Mutating a minibinder against a Flavobacterium glyoxalase-family protein

A phenylalanine on the target's first strand sits at the centre of this site, where a strand and a helix of the binder both meet it. The target is a glyoxalase/fosfomycin resistance/dioxygenase domain-containing protein from Flavobacterium, and the binder is a 76-residue minibinder. Every structure and binding outcome here is computed rather than measured.

Target sequence: MKISFGLYCSNLQSSFDFYQKVFNLENEDLSKSKGFLVPIGSDFELKISSSKKPQDDGTIEINEADIKEAYDRFLKNQLPETSESDPEKMECGTFSGPWEYPGGLALFLKDPDNHSLFFIEW

Starting binder: DERYSFFDVFVTSDEPFDLDEVAEELARGLRLLRGEDFRITRSGNVATLESEDAIAFVFIDDDGDALANLEVRRPQ

Structure prediction before any mutation:
């Protein structure tokens, strides 16, 4: 069983470029696509689709992350980095961290449409 | 002034759906998306998942497809 959660984006290629760097997605020809899929768990994925009115600033937590591995991946893939520690103030298309919080580490990300992602290691 | 956001939820499987299994798996996925625990209740062929700020419904239609949606209250 697979469950997909819909997120909307204003520009499909810009969104794909971001998520590709975050998750090491394979290259995909989006010229005739309305969306793409992002695995986020063994049974869970994001379904990212273009819309004229992307409405929601969804927050996604990726639990059980390996923060060192994720951080190294973001740097290798040249994902833009910010020093901003307030997720609400982060520039779109960037990541920040690792940050300490009670019991663990996190990386904060902001996608091109202001959706927040948190990678969390306990 | 409160607003509600509606999210599409898609459920697929190579095997027949069981409503209780779909509801439990959706609750696990919603905890991932929302950081919230969802209480599951069942009435007939519909399962309802509720949290403080969200509600989801899931049911299995006559064709055996699992249909779901999610409504989220935006407090600002």
């Amino acid at each position: 069983m697979k469950i997909s959660f819909g997120l909307y984006c204003s520009n499909l290629q810009s969104s794909f470029d971001f998520y590709q760097k975050v998750f090491n997605l394979e290259n995909e020809d989006l010229s005739k696509s309305k969306g793409f899929l992002v695995p986020i768990g063994s049974d869970f994925e994001l379904k990212i689709s273009s819309s004229k009115k992307p409405q929601d600033d969804g927050t996604i937590e990726i639990n059980e992350a390996d923060i060192k591995e994720a951080y190294d991946r973001f740097l290798k893939n040249q994902l833009p980095e910010t020093s901003e520690s307030d997720p609400e103030k982060m520039e779109c298309g960037t990541f920040s961290g690792p940050w300490e919080y009670p019991g663990g580490l996190a990386l904060f990300l902001k996608d091109p449409d202001n959706h927040s992602l948190f990678f969390i290691e306990w | 002034d409160e607003r509600y956001s509606f999210f599409d939820v898609f459920v697929t499987s190579d095997e027949p759906f069981d409503l209780d299994e779909v509801a439990e798996e959706l609750a696990r996925g919603l905890r991932l998306l929302r950081g919230e625990d969802f209480r599951i209740t069942r009435s007939g062929n519909v399962a309802t998942l509720e949290s403080e700020d969200a509600i989801a419904f899931v049911f299995i239609d006559d064709d055996g497809d699992a249909l779901a949606n999610l409504e989220v209250r935006r407090p600002q």

The binder's first strand pairs with the target's through backbone hydrogen bonds, placing binder Val9 against target Phe5 and binder Val11 against target Met1 and Ile3. The binder's first helix covers the same residues and reaches target Ile40, Phe44 and Ile60. Each variant is built on and compared with the baseline, meaning the best design so far.

Tyrosine in place of binder Phe7 is predicted to be harmless. The phenylalanine only grazes target Gly6, whereas tyrosine lies against target Leu7 and Gly58 and hydrogen-bonds to the Thr59 backbone. These contacts bring no clear gain, so the baseline stays.

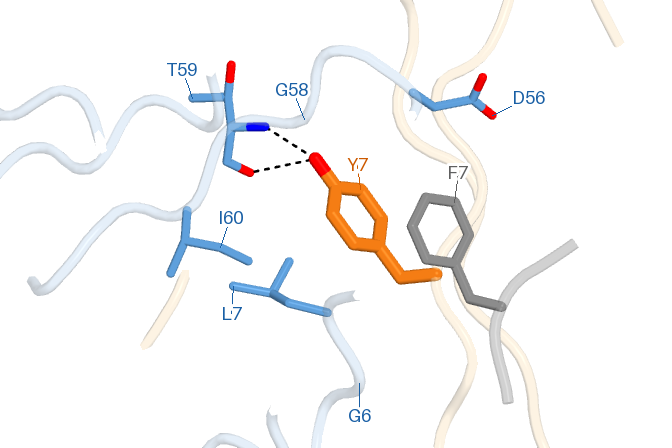
Tyrosine (orange) in place of binder Phe7 (gray), with target residues including Leu7, Gly58 and Thr59 in blue. Throughout, dashed lines are the polar contacts of just the one model drawn; some don't hold up in repeat predictions, and the text doesn't count them.

With tryptophan in place of binder Val11, predicted binding is much weaker. No reliable bound arrangement emerges, probably because the space valine fills beside target Met1 and Ile3 cannot hold so large a ring.

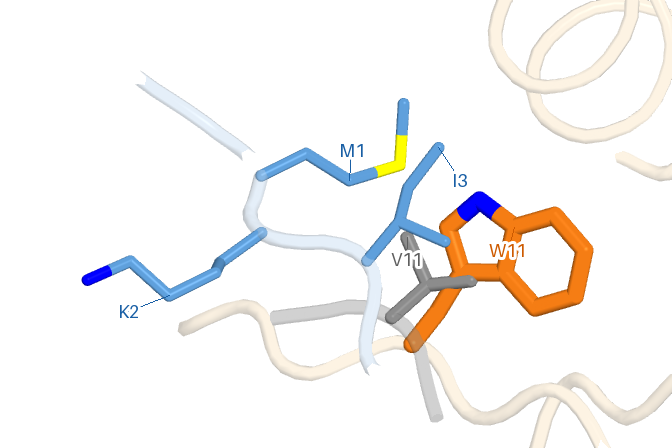
Tryptophan in place of binder Val11, with target Met1, Lys2 and Ile3.

Aspartate in place of binder Glu25, together with proline in place of Gly29, is predicted to be harmful. The shorter acid keeps target Met1 but loses Ile3, Asp43 and Phe44. Proline settles against target Ile3, Phe5 and Phe44, and binder Arg28 gains a salt bridge to target Asp43. Lost reach or proline's strain on the helix could outweigh those gains.

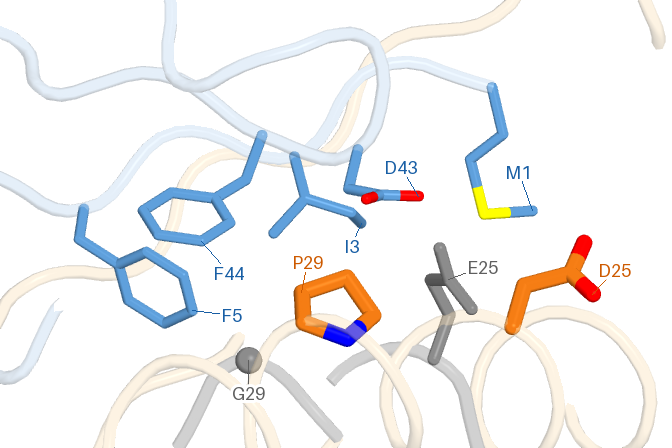
Aspartate and proline in place of binder Glu25 and Gly29, near target Ile3, Phe5 and Phe44.

Isoleucine in place of binder Leu33 is predicted to be helpful and joins the baseline. It keeps leucine's contacts with target Phe5 and Ile60 and adds a backbone hydrogen bond to target Glu61. Binder Phe7 now reaches target Leu7 and Ile60, and binder Leu32 reaches target Phe44, suggesting that the different branching lets the binder seat more snugly.

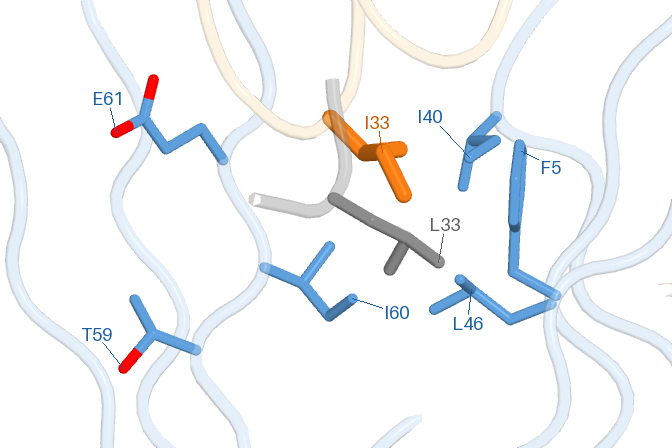
Isoleucine in place of binder Leu33, with target Phe5, Ile60 and Glu61.

A variant with valine in place of binder Phe7, glutamine in place of Glu25 and methionine in place of Ile33 has weaker predicted binding. Valine trades target Leu7 and Ile60 for Phe5, glutamine hydrogen-bonds to target Asp43, and methionine adds target Ile40 and Leu46. Losing the aromatic ring or isoleucine's rigidity may be the cost, but the effects cannot be separated.

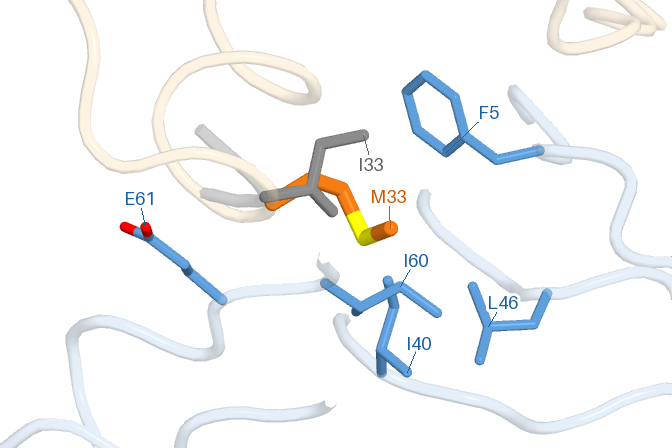
Methionine in place of binder Ile33, among target Phe5, Ile40, Leu46 and Ile60.

Alanine in place of binder Ile33 is predicted to be very harmful. The complex can no longer be modelled with confidence, and a methyl group is presumably too small to fill the space against target Phe5 and Ile60.

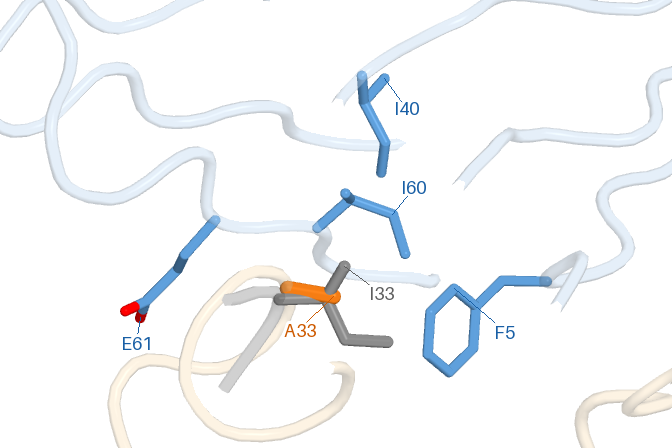
Alanine in place of binder Ile33, near target Phe5 and Ile60.

With glutamine in place of binder Glu25 and leucine in place of Glu71, predicted binding is stronger, and both mutations carry forward. Glutamine still covers target Met1, Ile3 and Phe44 without holding a negative charge next to target Asp43. Relief of that repulsion is a plausible reason. Binder position 71 has no consistent target contact before or after, though it too loses a charge and may contribute.

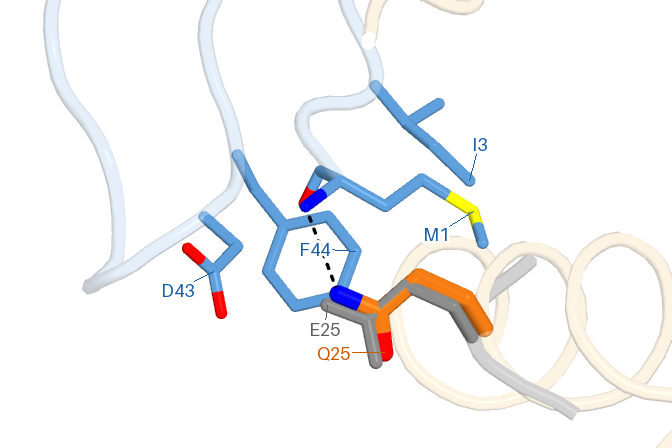
Glutamine in place of binder Glu25, with target Met1, Ile3, Asp43 and Phe44.

Serine in place of binder Val9 plus tryptophan in place of Val22 makes predicted binding much weaker, leaving no trustworthy model of the complex. Serine puts a polar group where valine met target Phe5, and tryptophan may crowd target Met1. Either could be responsible.

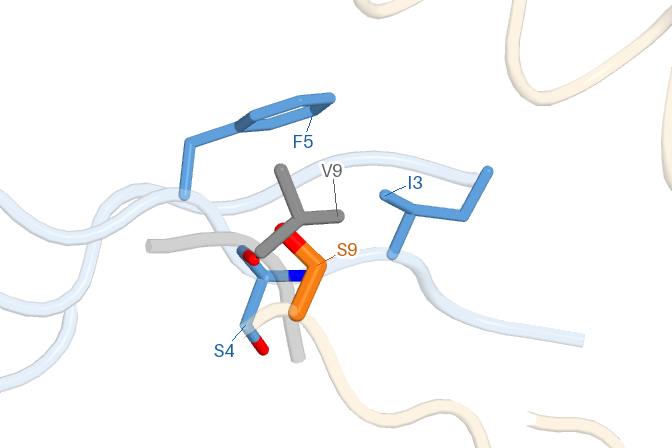
Serine in place of binder Val9, opposite target Ile3, Ser4 and Phe5.

Combining tyrosine in place of binder Phe7, isoleucine in place of Val9 and serine in place of Phe57 is predicted to be harmless. Tyrosine gives up target Ile60 and bonds to the Thr59 backbone, while isoleucine keeps valine's contact with target Phe5. Binder position 57 stays outside the interface, and the baseline is unchanged.

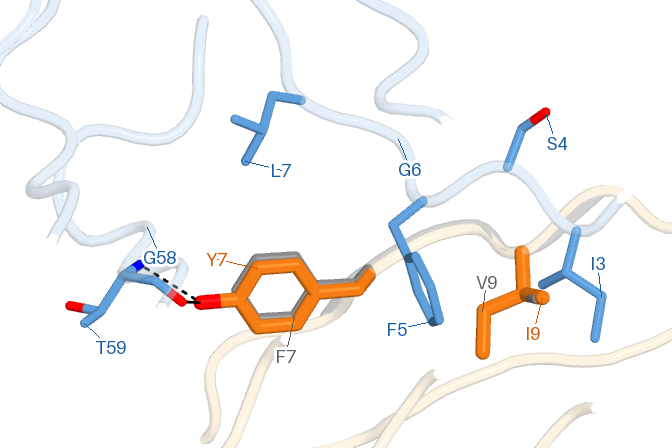
Tyrosine and isoleucine in place of binder Phe7 and Val9, with target Phe5, Leu7 and Thr59.

Threonine in place of binder Ile55 leaves predicted binding about the same and is not kept. Neither side chain makes lasting contact with the target from the binder's fourth strand. A new hydrogen bond from binder Gln25 to target Asp43 brings no evident benefit.

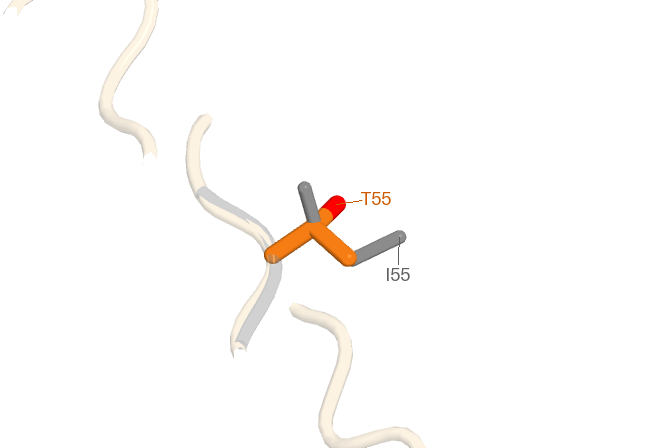
Threonine in place of binder Ile55, with no target residue near enough to show.

Methionine in place of binder Ser13, paired with alanine in place of Arg34, is predicted to be very harmful. Position 13 loosens its hold on target Met1, position 34 loses a glancing contact with target Thr59, and binder Val11 comes off target Ile3. The end of the paired strand may be disturbed, but these modest changes do not fully explain so large a drop.

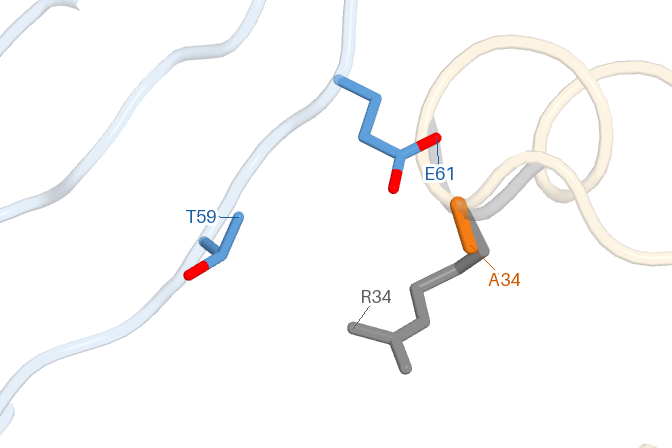
Alanine in place of binder Arg34, beside target Thr59 and Glu61.

On its own, serine in place of binder Phe57 is predicted to be harmless. That fits a position where neither residue steadily touches the target, and the baseline keeps its phenylalanine.

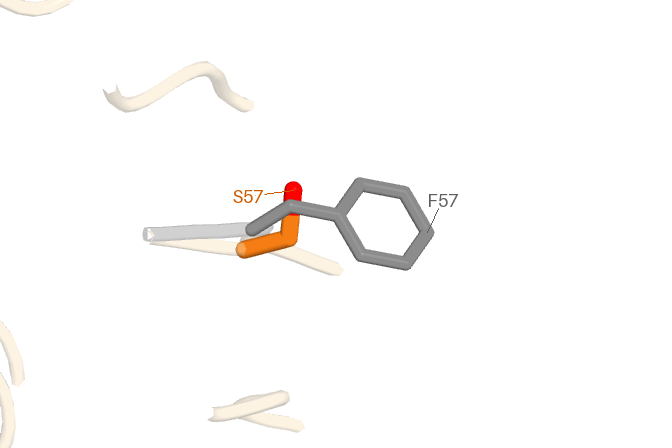
Serine in place of binder Phe57, with no target residue close enough to draw.

For methionine in place of binder Gln25 with glutamine in place of Gly35, predicted binding is weaker. Methionine retains target Met1, Ile3 and Phe44 and adds Asp43, while the new glutamine rests on target Asn63 and Trp122. The contacts offer no clear cause, although the loop after the helix may need glycine's backbone freedom.

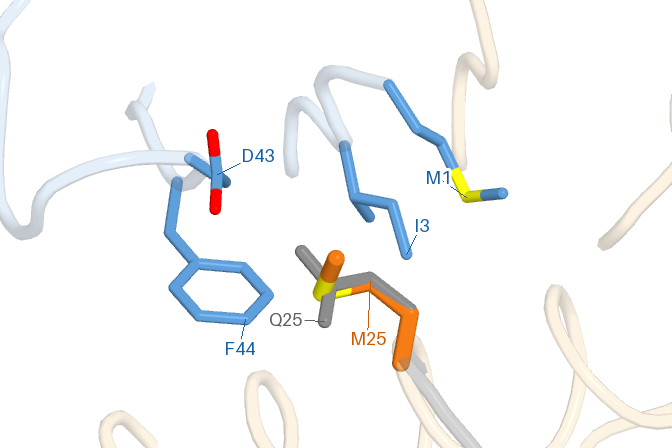
Methionine in place of binder Gln25, with target Met1, Ile3, Asp43 and Phe44.

Glutamate in place of binder Phe7 and valine in place of Gln25 are together predicted to be very harmful. Valine keeps glutamine's packing partners, but glutamate leaves target Leu7, Gly58 and Ile60 and only brushes Gly6 and Gln55. Swapping a ring for a charge at that nonpolar patch looks the likelier cause, though neither mutation is tested alone.

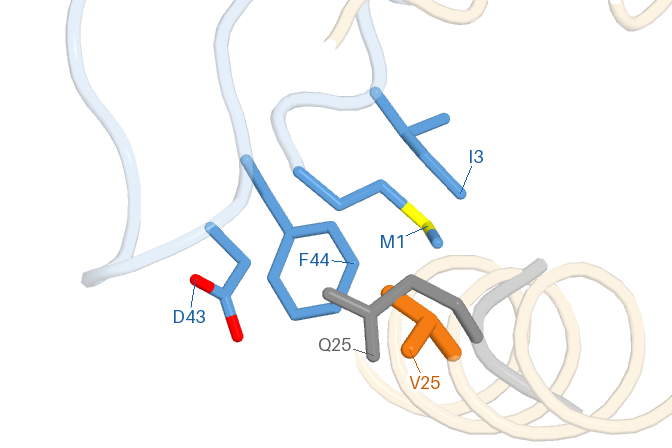
Valine in place of binder Gln25, with target Met1, Ile3, Asp43 and Phe44.

Glutamate in place of binder Val11 gives much weaker predicted binding, with no dependable placement of the binder. Burying a carboxylate against target Met1 and Ile3 would be costly. Taken with the tryptophan result, this suggests that the position needs a side chain both compact and nonpolar.

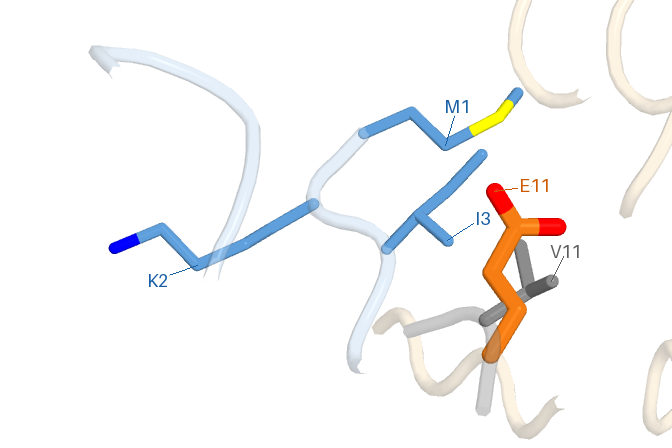
Glutamate in place of binder Val11, with target Met1, Lys2 and Ile3.

Tyrosine in place of binder Phe7, now alone on the current baseline, is again predicted to be harmless and is not adopted. It keeps target Leu7 but loses Gly58 and Ile60. The hydrogen bond to target Thr59 is absent here, so that bond seems to depend on context.

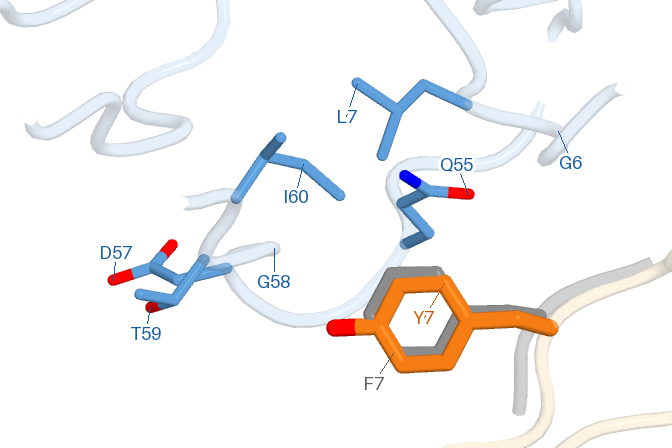
Tyrosine in place of binder Phe7, near target Leu7, Gly58, Thr59 and Ile60.

With glutamine in place of binder Thr12, predicted binding hardly changes, and the baseline stands. Both residues bond to target Lys2 backbone to backbone, which probably makes the side chain less important.

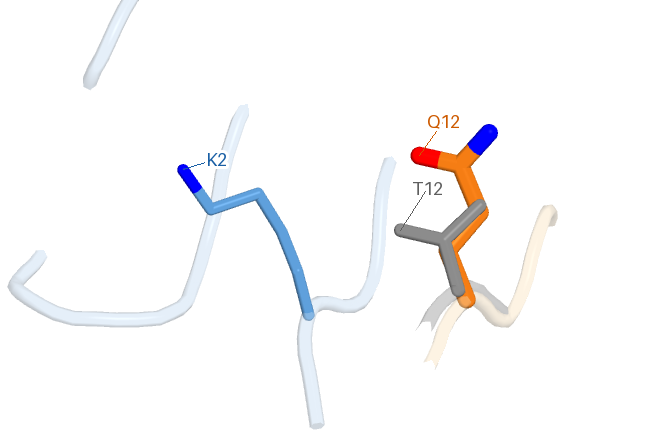
Glutamine in place of binder Thr12, beside target Lys2.

A variant with threonine in place of binder Ser5, tyrosine in place of Phe7 and threonine in place of Ile55 is predicted to be helpful, and all three are kept. Where serine only skims target Asp57, threonine presses against it and forms a hydrogen bond. Tyrosine exchanges target Ile60 for the Thr59 backbone bond, and binder position 55 remains off the interface. Since the mutations at 7 and 55 are each neutral alone, binder Thr5 may make the difference, but a joint effect is also possible.

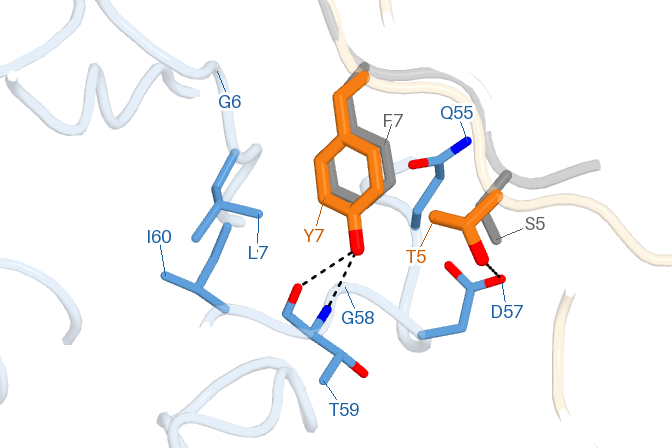
Threonine and tyrosine in place of binder Ser5 and Phe7, with target Leu7, Asp57, Gly58 and Thr59.

That variant is the best overall, with a confidently modelled interface and much stronger predicted binding than the start. Its changed residues are Thr5, Tyr7, Gln25, Ile33, Thr55 and Leu71.

Final binder: DERYTFYDVFVTSDEPFDLDEVAEQLARGLRLIRGEDFRITRSGNVATLESEDATAFVFIDDDGDALANLLVRRPQ

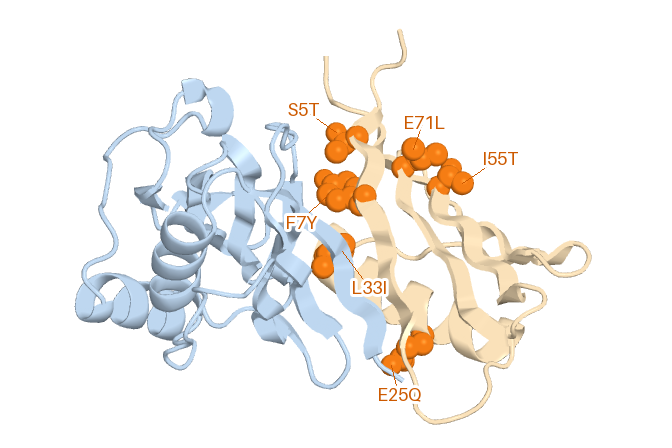
The final complex, with the target pale blue, the binder pale orange and side chains that differ from the start as orange spheres.

The predictions favor a binder that pairs its backbone with target Lys2, Ser4 and Gly6 and covers the nonpolar side chains alongside. On the binder strand, that means compact hydrophobic residues: valine or isoleucine at 9 against target Phe5, and valine at 11 against target Met1 and Ile3. Either phenylalanine or tyrosine suits binder position 7, beside target Leu7.

On the binder helix, they favor isoleucine at 33 against target Phe5 and Ile60, with binder Leu26 and Leu30 also covering that phenylalanine. The best design suits the target's acidic residues too, placing neutral Gln25 near target Asp43 and offering target Asp57 a hydrogen bond from binder Thr5 and a salt bridge from binder Arg74. Binder positions 12, 55 and 57 tolerate the polar replacements tried.

The clearest things to avoid in the binder are great bulk or a negative charge at 11 and a side chain as small as alanine at 33. Evidence from combined mutations also argues, less firmly, against an acid at 7 or 25, serine at 9, tryptophan at 22, proline at 29, and the replacements tried at Ser13, Arg34 and Gly35.